# Side-chain swaps in a minibinder for an Acinetobacter SAD domain protein

The binder covers a surface of the target that runs from a strand bearing exposed isoleucines, across a glycine-rich loop, to a region of histidines, prolines and aromatic side chains. The target is a threonyl/alanyl tRNA synthetase SAD domain-containing protein from Acinetobacter, possibly a single domain of it. All structures and binding effects described here come from computation, not from experiment.

Target sequence: MIKHLYLSGVTESFVEVVACTLLENGQFEIKLENTPFHPQGGGQPSDTGYIAESEVVHVAIENGTIIHLCKSAVALGRVYAKVDIQARRLHSRLHSAGHLIGHIVESYGWQPIKAQHWPNNSKVQFLATQNSEPVDSMYLETRLQAFIDADLAAKITLNENGFREIQFGELNAYPCGGTHVLSLSEVGNVKIIKMEIKKGKLTVHYALAKGILG

Starting binder sequence: DEDDDDEYEEFQELIRDAYMYYFQSGDEEFYKLIRAQSKAARELYEEGEDEALSELIEEYSPVLRNIIRDFIL

The predicted pose of the binder on its target:
Amino acid sequence: MIKHLYLSGVTESFVEVVACTLLENGQFEIKLENTPFHPQGGGQPSDTGYIAESEVVHVAIENGTIIHLCKSAVALGRVYAKVDIQARRLHSRLHSAGHLIGHIVESYGWQPIKAQHWPNNSKVQFLATQNSEPVDSMYLETRLQAFIDADLAAKITLNENGFREIQFGELNAYPCGGTHVLSLSEVGNVKIIKMEIKKGKLTVHYALAKGILG
Amino acid sequence: DEDDDDEYEEFQELIRDAYMYYFQSGDEEFYKLIRAQSKAARELYEEGEDEALSELIEEYSPVLRNIIRDFIL
Repeated sequence: MIKHLYLSGVTESFVEVVACTLLENGQFEIKLENTPFHPQGGGQPSDTGYIAESEVVHVAIENGTIIHLCKSAVALGRVYAKVDIQARRLHSRLHSAGHLIGHIVESYGWQPIKAQHWPNNSKVQFLATQNSEPVDSMYLETRLQAFIDADLAAKITLNENGFREIQFGELNAYPCGGTHVLSLSEVGNVKIIKMEIKKGKLTVHYALAKGILG
Repeated sequence: DEDDDDEYEEFQELIRDAYMYYFQSGDEEFYKLIRAQSKAARELYEEGEDEALSELIEEYSPVLRNIIRDFIL
């Protein structure tokens, strides 16, 4: 199986266009042999950017294949592709923050079951266990900021099964196919918007804050 | 029903997460499982077969979640 370029952190490269299909809505469905674009999935939004001169507005998985929804056609063959690095950076900051929230809340006996790292709608959800303890939002925010201020380095490794793992400093490593900051200071300030419990599920809503530590 | 649409959308999220796992692991048998269940669910949803769709989701959601349980963050 080909390992796609986005898994290696590549944000621009020559790529091979293998299909280009006009859709009813006027957009073009473009397939690449190997893509630097992260598709929507794993709790992370899709990348955007350009394949040649065509704007990539969305990247999705359809029938097991990564497709790129683009504004204009691109000839088959070798072209240059560029990921929007501002959007990629924003998604990576949110995803890394989500991992920290997962780590901290899990240490209080909660089991993570779902995560979403979307601008304006980021959250991590947990199931209660017999060992669950209450988590205070200001304490969580303080713990998050301590890791970020320590600027723990990201380390990408392969585990014994060959899966990509992300580890920040000496925190536990987690298998993950998403994109992350290189060190935690890049996350910046994180605000816990609210925490709620419904039907035994704890949901932690979070966002990136402008400027100062909260 | 609104609950059926929510259930289907949650399953589609799980399918996307399972594909993200496959893109790293290269497990071709898992890929076949994902494709089969995704196709079956989409066909049942489009045909309005709500009971059959719910049964498929109830059967396979735990299987997929267990396999990818470490990739949920």

The 73-residue binder meets this surface mainly through its first helix and its C-terminal tail, with the second helix near target N63. Each step applies three binder swaps to the running best, which is initially the starting design.

## The K114 strand and the N63 loop

Step 1 combines E13D, D50Y and I72V, and predicted binding is improved. In the tail, V72 keeps isoleucine's contacts with target P112 and I113 and adds a backbone-to-backbone hydrogen bond with A115, perhaps because a smaller side chain lets the chains draw closer. D13 preserves the first helix's salt bridge to target K114, while position 50, in the third helix, stays off the interface. All three swaps are carried forward.

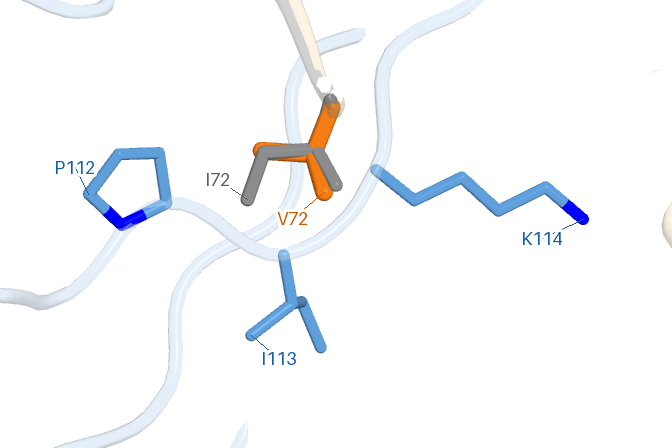
I72V beside target P112, I113 and K114, with the old side chain in gray, the new one in orange and target residues in blue. These views use one predicted model apiece and draw its polar contacts as dashes; some don't hold up in repeat predictions, and the text doesn't count them.

In step 2, E9R, D13E and R35Q leave predicted binding essentially unchanged. Either acid at position 13 pairs with target K114, and Q35, in the second helix, makes the same hydrogen bond to the target N63 backbone as arginine. Position 9 has no persistent contact before or after. The running best is retained.

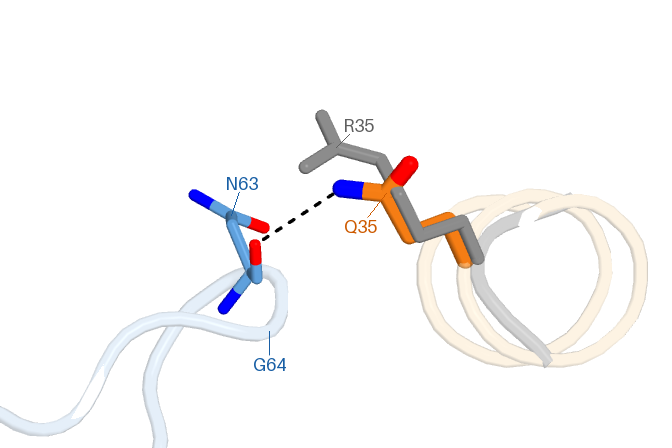
R35Q beside target N63 and G64.

## The tail and the nonpolar patches

Step 3 tries F23L, F71L and L73F, which together are expected to reduce affinity sharply. In the running best, first-helix F23 rests against target I61 and I66, F71 against F163, P175 and C176, and L73 against H99, G102, P112 and Y174. The variant cannot be placed reliably on the target, so its contacts offer no explanation, and it is discarded.

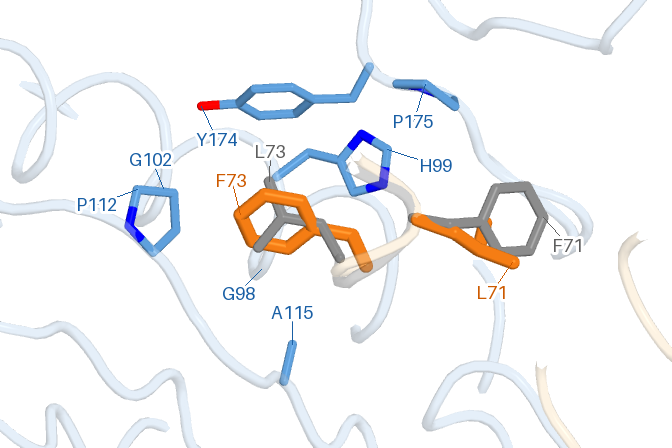
L73F and F71L among target residues including H99, P112, Y174 and P175.

With R16L, Q24I and L73V, step 4 comes out about level in the prediction and is not adopted. V73 keeps the backbone hydrogen bonds to target H95 and H117 but no longer reaches G102 or P112. In the first helix, L16 moves from target Q40 to G41 and I61, and I24 loses the hydrogen bonds to K3 and C176 while lying against R164, P175 and C176. New nonpolar contacts may offset these losses and that of the K114 salt bridge.

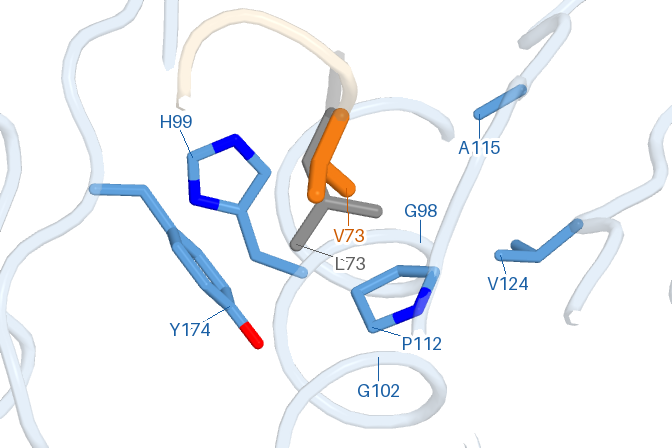
L73V near target H99, G102, P112 and Y174.

The predicted effect of step 5, comprising F23L, S25T and V72I, is strongly negative. L23 still meets target I61 and I66, and T25 still meets F163, although leucine may cover its patch less fully than a flat ring. Restoring I72 removes the A115 hydrogen bond and the P112 contact. Binder Y19 and Q24 also lose hydrogen bonds to target G64 and C176, respectively. The swaps are dropped.

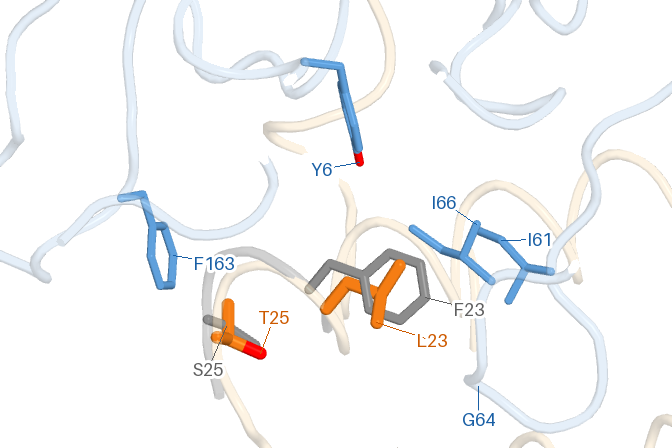
F23L and S25T with target residues including I61, I66 and F163.

Step 6 introduces F23Y, D70N and F71L and falls far behind in the prediction. Y23 keeps its isoleucine partners, reaches target H4 and hydrogen-bonds to the G64 backbone, and N70 settles against P175. However, L71 loses target F163, and the K114 salt bridge disappears. Losing the contact between aromatic rings is one plausible cost, though it is not isolated. The running best stands.

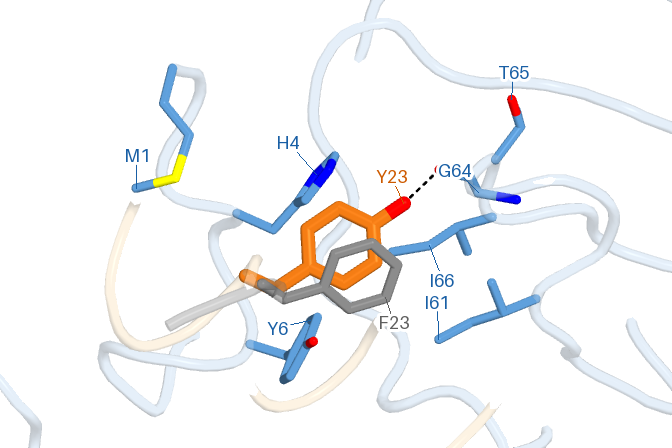
F23Y near target H4, I61, G64 and I66.

For step 7, F23M, R42N and F71H, predicted binding is greatly reduced. The swaps put a flexible chain in place of the ring on target I61 and I66, shorten the second-helix residue that hydrogen-bonds to N63, and bring a polar ring to the largely nonpolar F163 patch. No dependable binding mode emerges to separate these effects, and none is kept.

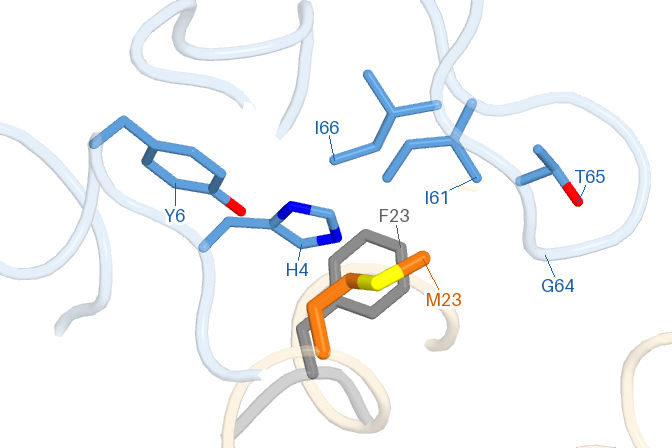
F23M near target I61, G64 and I66.

## The first helix and the glycine-rich loop

Step 8, with M20L, Y21Q and R42F, is expected to reduce affinity substantially. Binder M20 ordinarily lies among target Y6, H38, P39, G41 and I61, a space that may suit an unbranched chain better than leucine. Q21 removes the ring that meets target F163, and F42 cannot make arginine's hydrogen bond to N63. The variant's placement is too uncertain to check these ideas, and it is set aside.

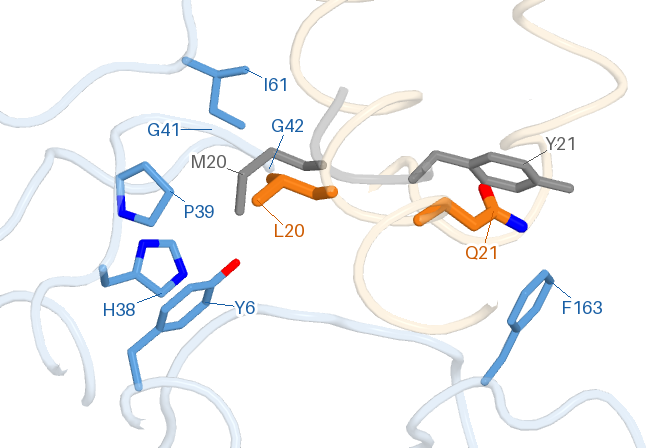
M20L and Y21Q with target residues including H38, P39, G41, I61 and F163.

D17S, F23W and R42K make up step 9, whose predicted effect is strongly negative. S17 only grazes target G42, where aspartate accepted a backbone hydrogen bond, and K42 fails to hold N63. W23 remains on I61 and I66, but its bulk may shift the helix, since binder M20 loses target Y6 and P39 and the K114 salt bridge breaks. The running best is unaltered.

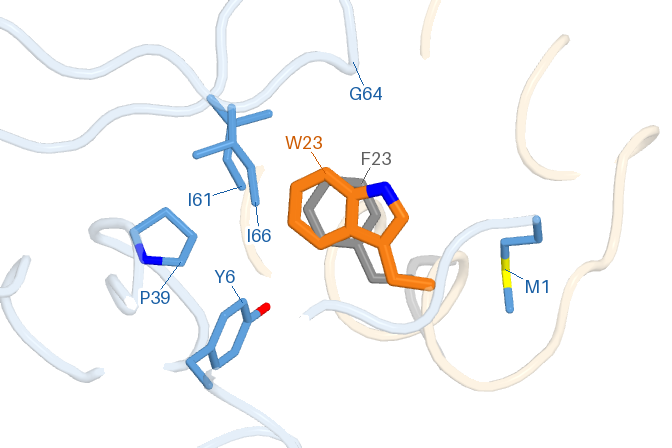
F23W near target Y6, P39, I61 and I66.

In step 10, R16Y, S25N and Y31S come out far behind in the prediction. Y16 stays on target Q40 and adds hydrogen bonds to the Q40 and I61 backbones, and N25 remains against F163. In the second helix, S31 gives up tyrosine's light contact with N63 and G64. Binder M20 loses target Y6 and H38, and Y19 sits less closely on G64, suggesting that the new bonds come with a poorer overall fit. The swaps are not retained.

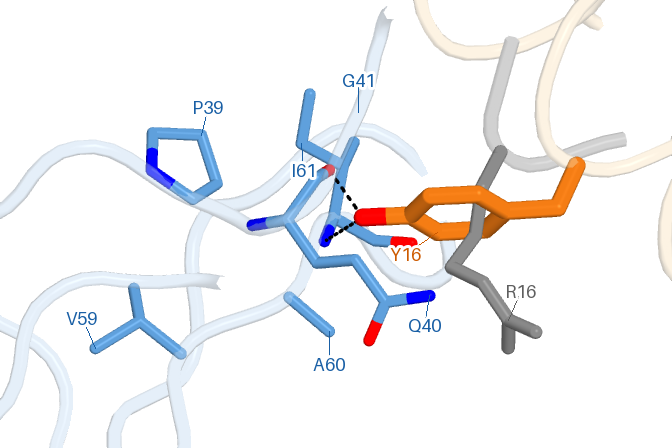
R16Y beside target Q40, G41 and I61.

## The P112 and F163 patches

Step 11 joins R16Y with V72W and L73N, and predicted binding is much reduced. Tryptophan is far larger than the valine that fits beside target P112 and I113, and asparagine puts a polar amide where leucine meets P112 and Y174. Either could unseat the tail, and Y16 may contribute, but no reliable complex is obtained. This variant is also discarded.

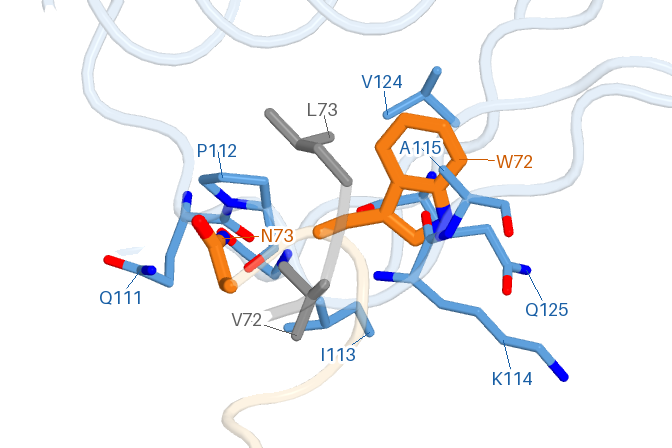
L73N and V72W near target P112, I113 and A115, with the variant laid onto the earlier design's pose.

Step 12, consisting of R16D, Y21K and F71I, is expected to reduce affinity markedly and is not adopted. It removes both binder rings that meet target F163 and replaces the long side chain on Q40 with a short acid. Loss of aromatic cover is a reasonable inference, although the variant's position on the target remains unresolved.

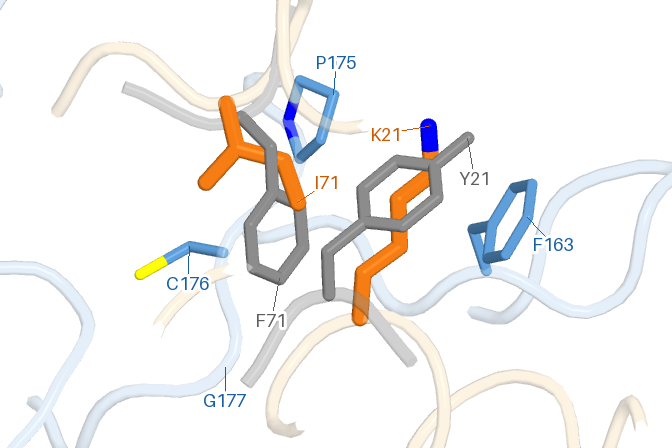
F71I and Y21K near target F163, P175 and C176.

## The polar edges of the interface

Step 13 applies D3E, D13E and S38E, and the design comes out ahead in the prediction. In the second helix, E38 reaches the target N63 backbone and forms a hydrogen bond that the shorter serine did not. E13 maintains the K114 salt bridge, E3 stays clear of the target, and binder R16 leaves Q40. The new bond is a plausible source of the gain, particularly as D13E also appeared in the neutral step 2. This becomes the running best.

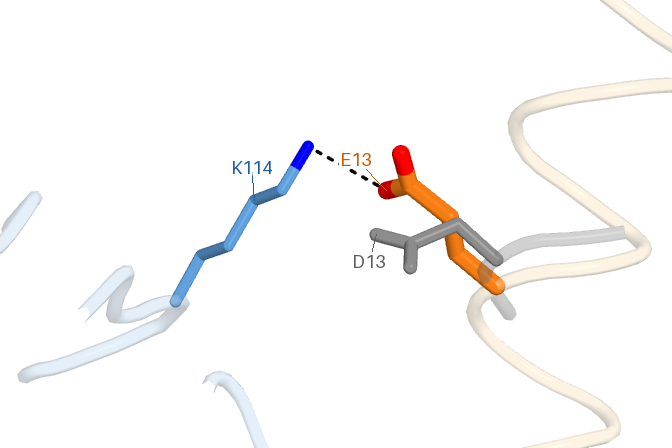
D13E beside target K114.

The swaps of step 14, Y31L, R35Q and E46K, are expected to enhance affinity. Q35 adds hydrogen bonds to both the backbone and side chain of target N63, which R35 merely lies against in this background. L31 touches G64 more lightly than tyrosine, and position 46 stays out of contact. Binder R16 now meets target Q40 and G41 and Y19 reaches N63, although R42 loses its N63 bond and Q24 its K3 bond. Since R35Q brought no gain in step 2, any benefit may depend on its new neighbors. All three are carried forward.

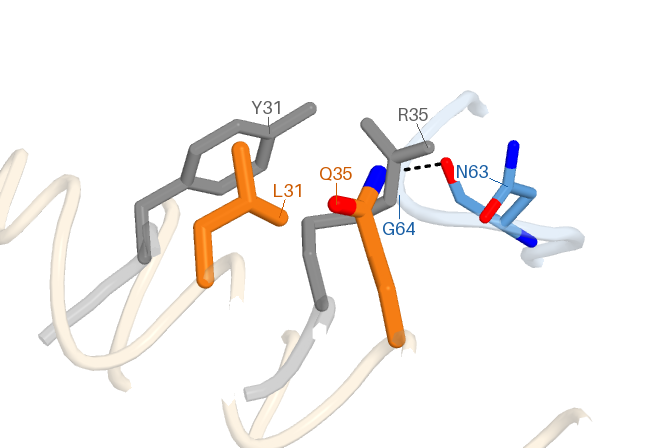
R35Q and Y31L beside target N63 and G64.

Predicted binding is reduced in step 15 by Y19H, R69V and D70H. The shorter H19 keeps target I61 and G64 but loses N63 and the hydrogen bond to the G64 backbone, and binder Q35 loosens its hold on N63. H70 gains a hydrogen bond to target E106 and contact with Y174, apparently too little to compensate, while position 69 remains disengaged. The running best is kept.

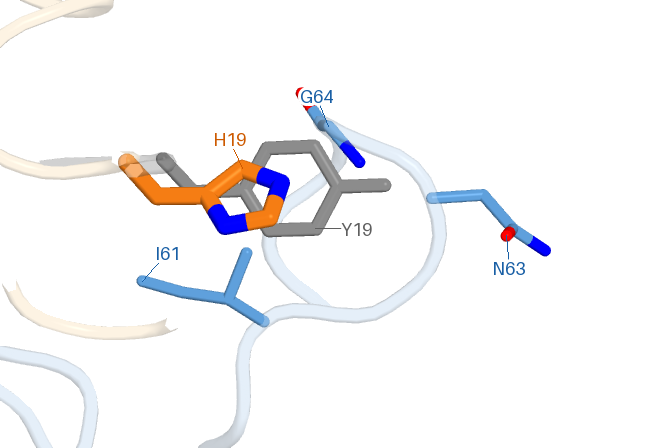
Y19H beside target I61, N63 and G64.

Step 16 tests E13Q, D70N and L73F, with no appreciable change in predicted binding. Neutral Q13 gives up the K114 salt bridge, and N70, like aspartate, only brushes target P175. F73 leaves leucine's site for target G42, while binder V72 shifts from P112 and I113 to H99. The tail thus appears able to rearrange, and L73F alone is unlikely to explain step 3. The swaps are not adopted.

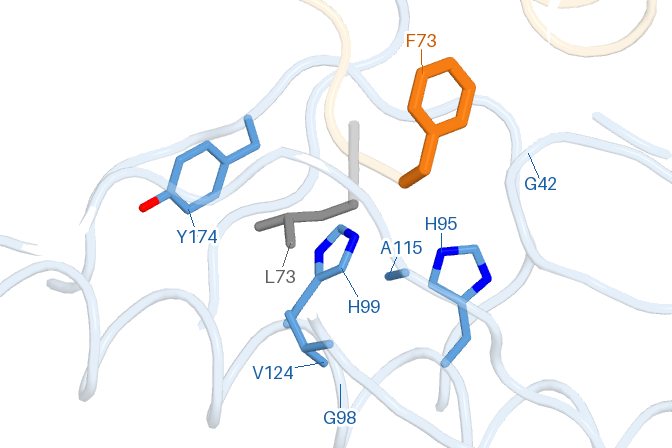
L73F near target G42, H95, H99 and Y174.

## The interface as a whole

The best design comes from step 14. It carries D3E, Y31L, R35Q, S38E, E46K, D50Y and I72V, has a confidently modelled interface, and comes out far ahead of the start in the prediction.

Final binder sequence: DEEDDDEYEEFQELIRDAYMYYFQSGDEEFLKLIQAQEKAARELYKEGEYEALSELIEEYSPVLRNIIRDFVL

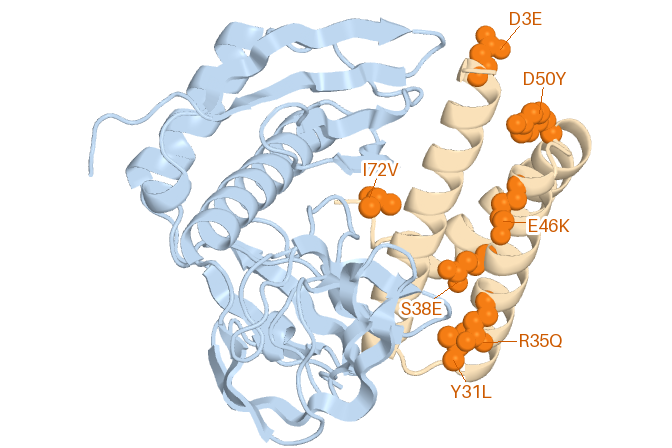
The final complex, with the target in pale blue, the binder in pale orange and side chains that differ from the start as orange spheres.

The predictions favor phenylalanine at binder position 23, against target I61 and I66, and aromatic Y21 and F71 against F163. Every variant that replaces one of these fares far worse, though always with other swaps present. With the same caveat, they favor flexible M20 and hydrogen-bonding D17 at the glycine-rich loop, and small S25 beside F163.

Around target N63 and G64, the preferred side chains are long enough to form hydrogen bonds: Y19, Q35 and E38. In the tail, the predictions favor compact V72, whose backbone pairs with target A115, followed by a nonpolar residue such as L73. Positions 13, 24, 70 and 73 tolerate some variation, and the K114 salt bridge appears dispensable in some combinations.

The changes to avoid, on these predictions, are removing or resizing the central aromatic rings, combining a bulky residue at position 72 with a polar one at 73, and adding peripheral hydrogen bonds at the expense of the first helix's fit.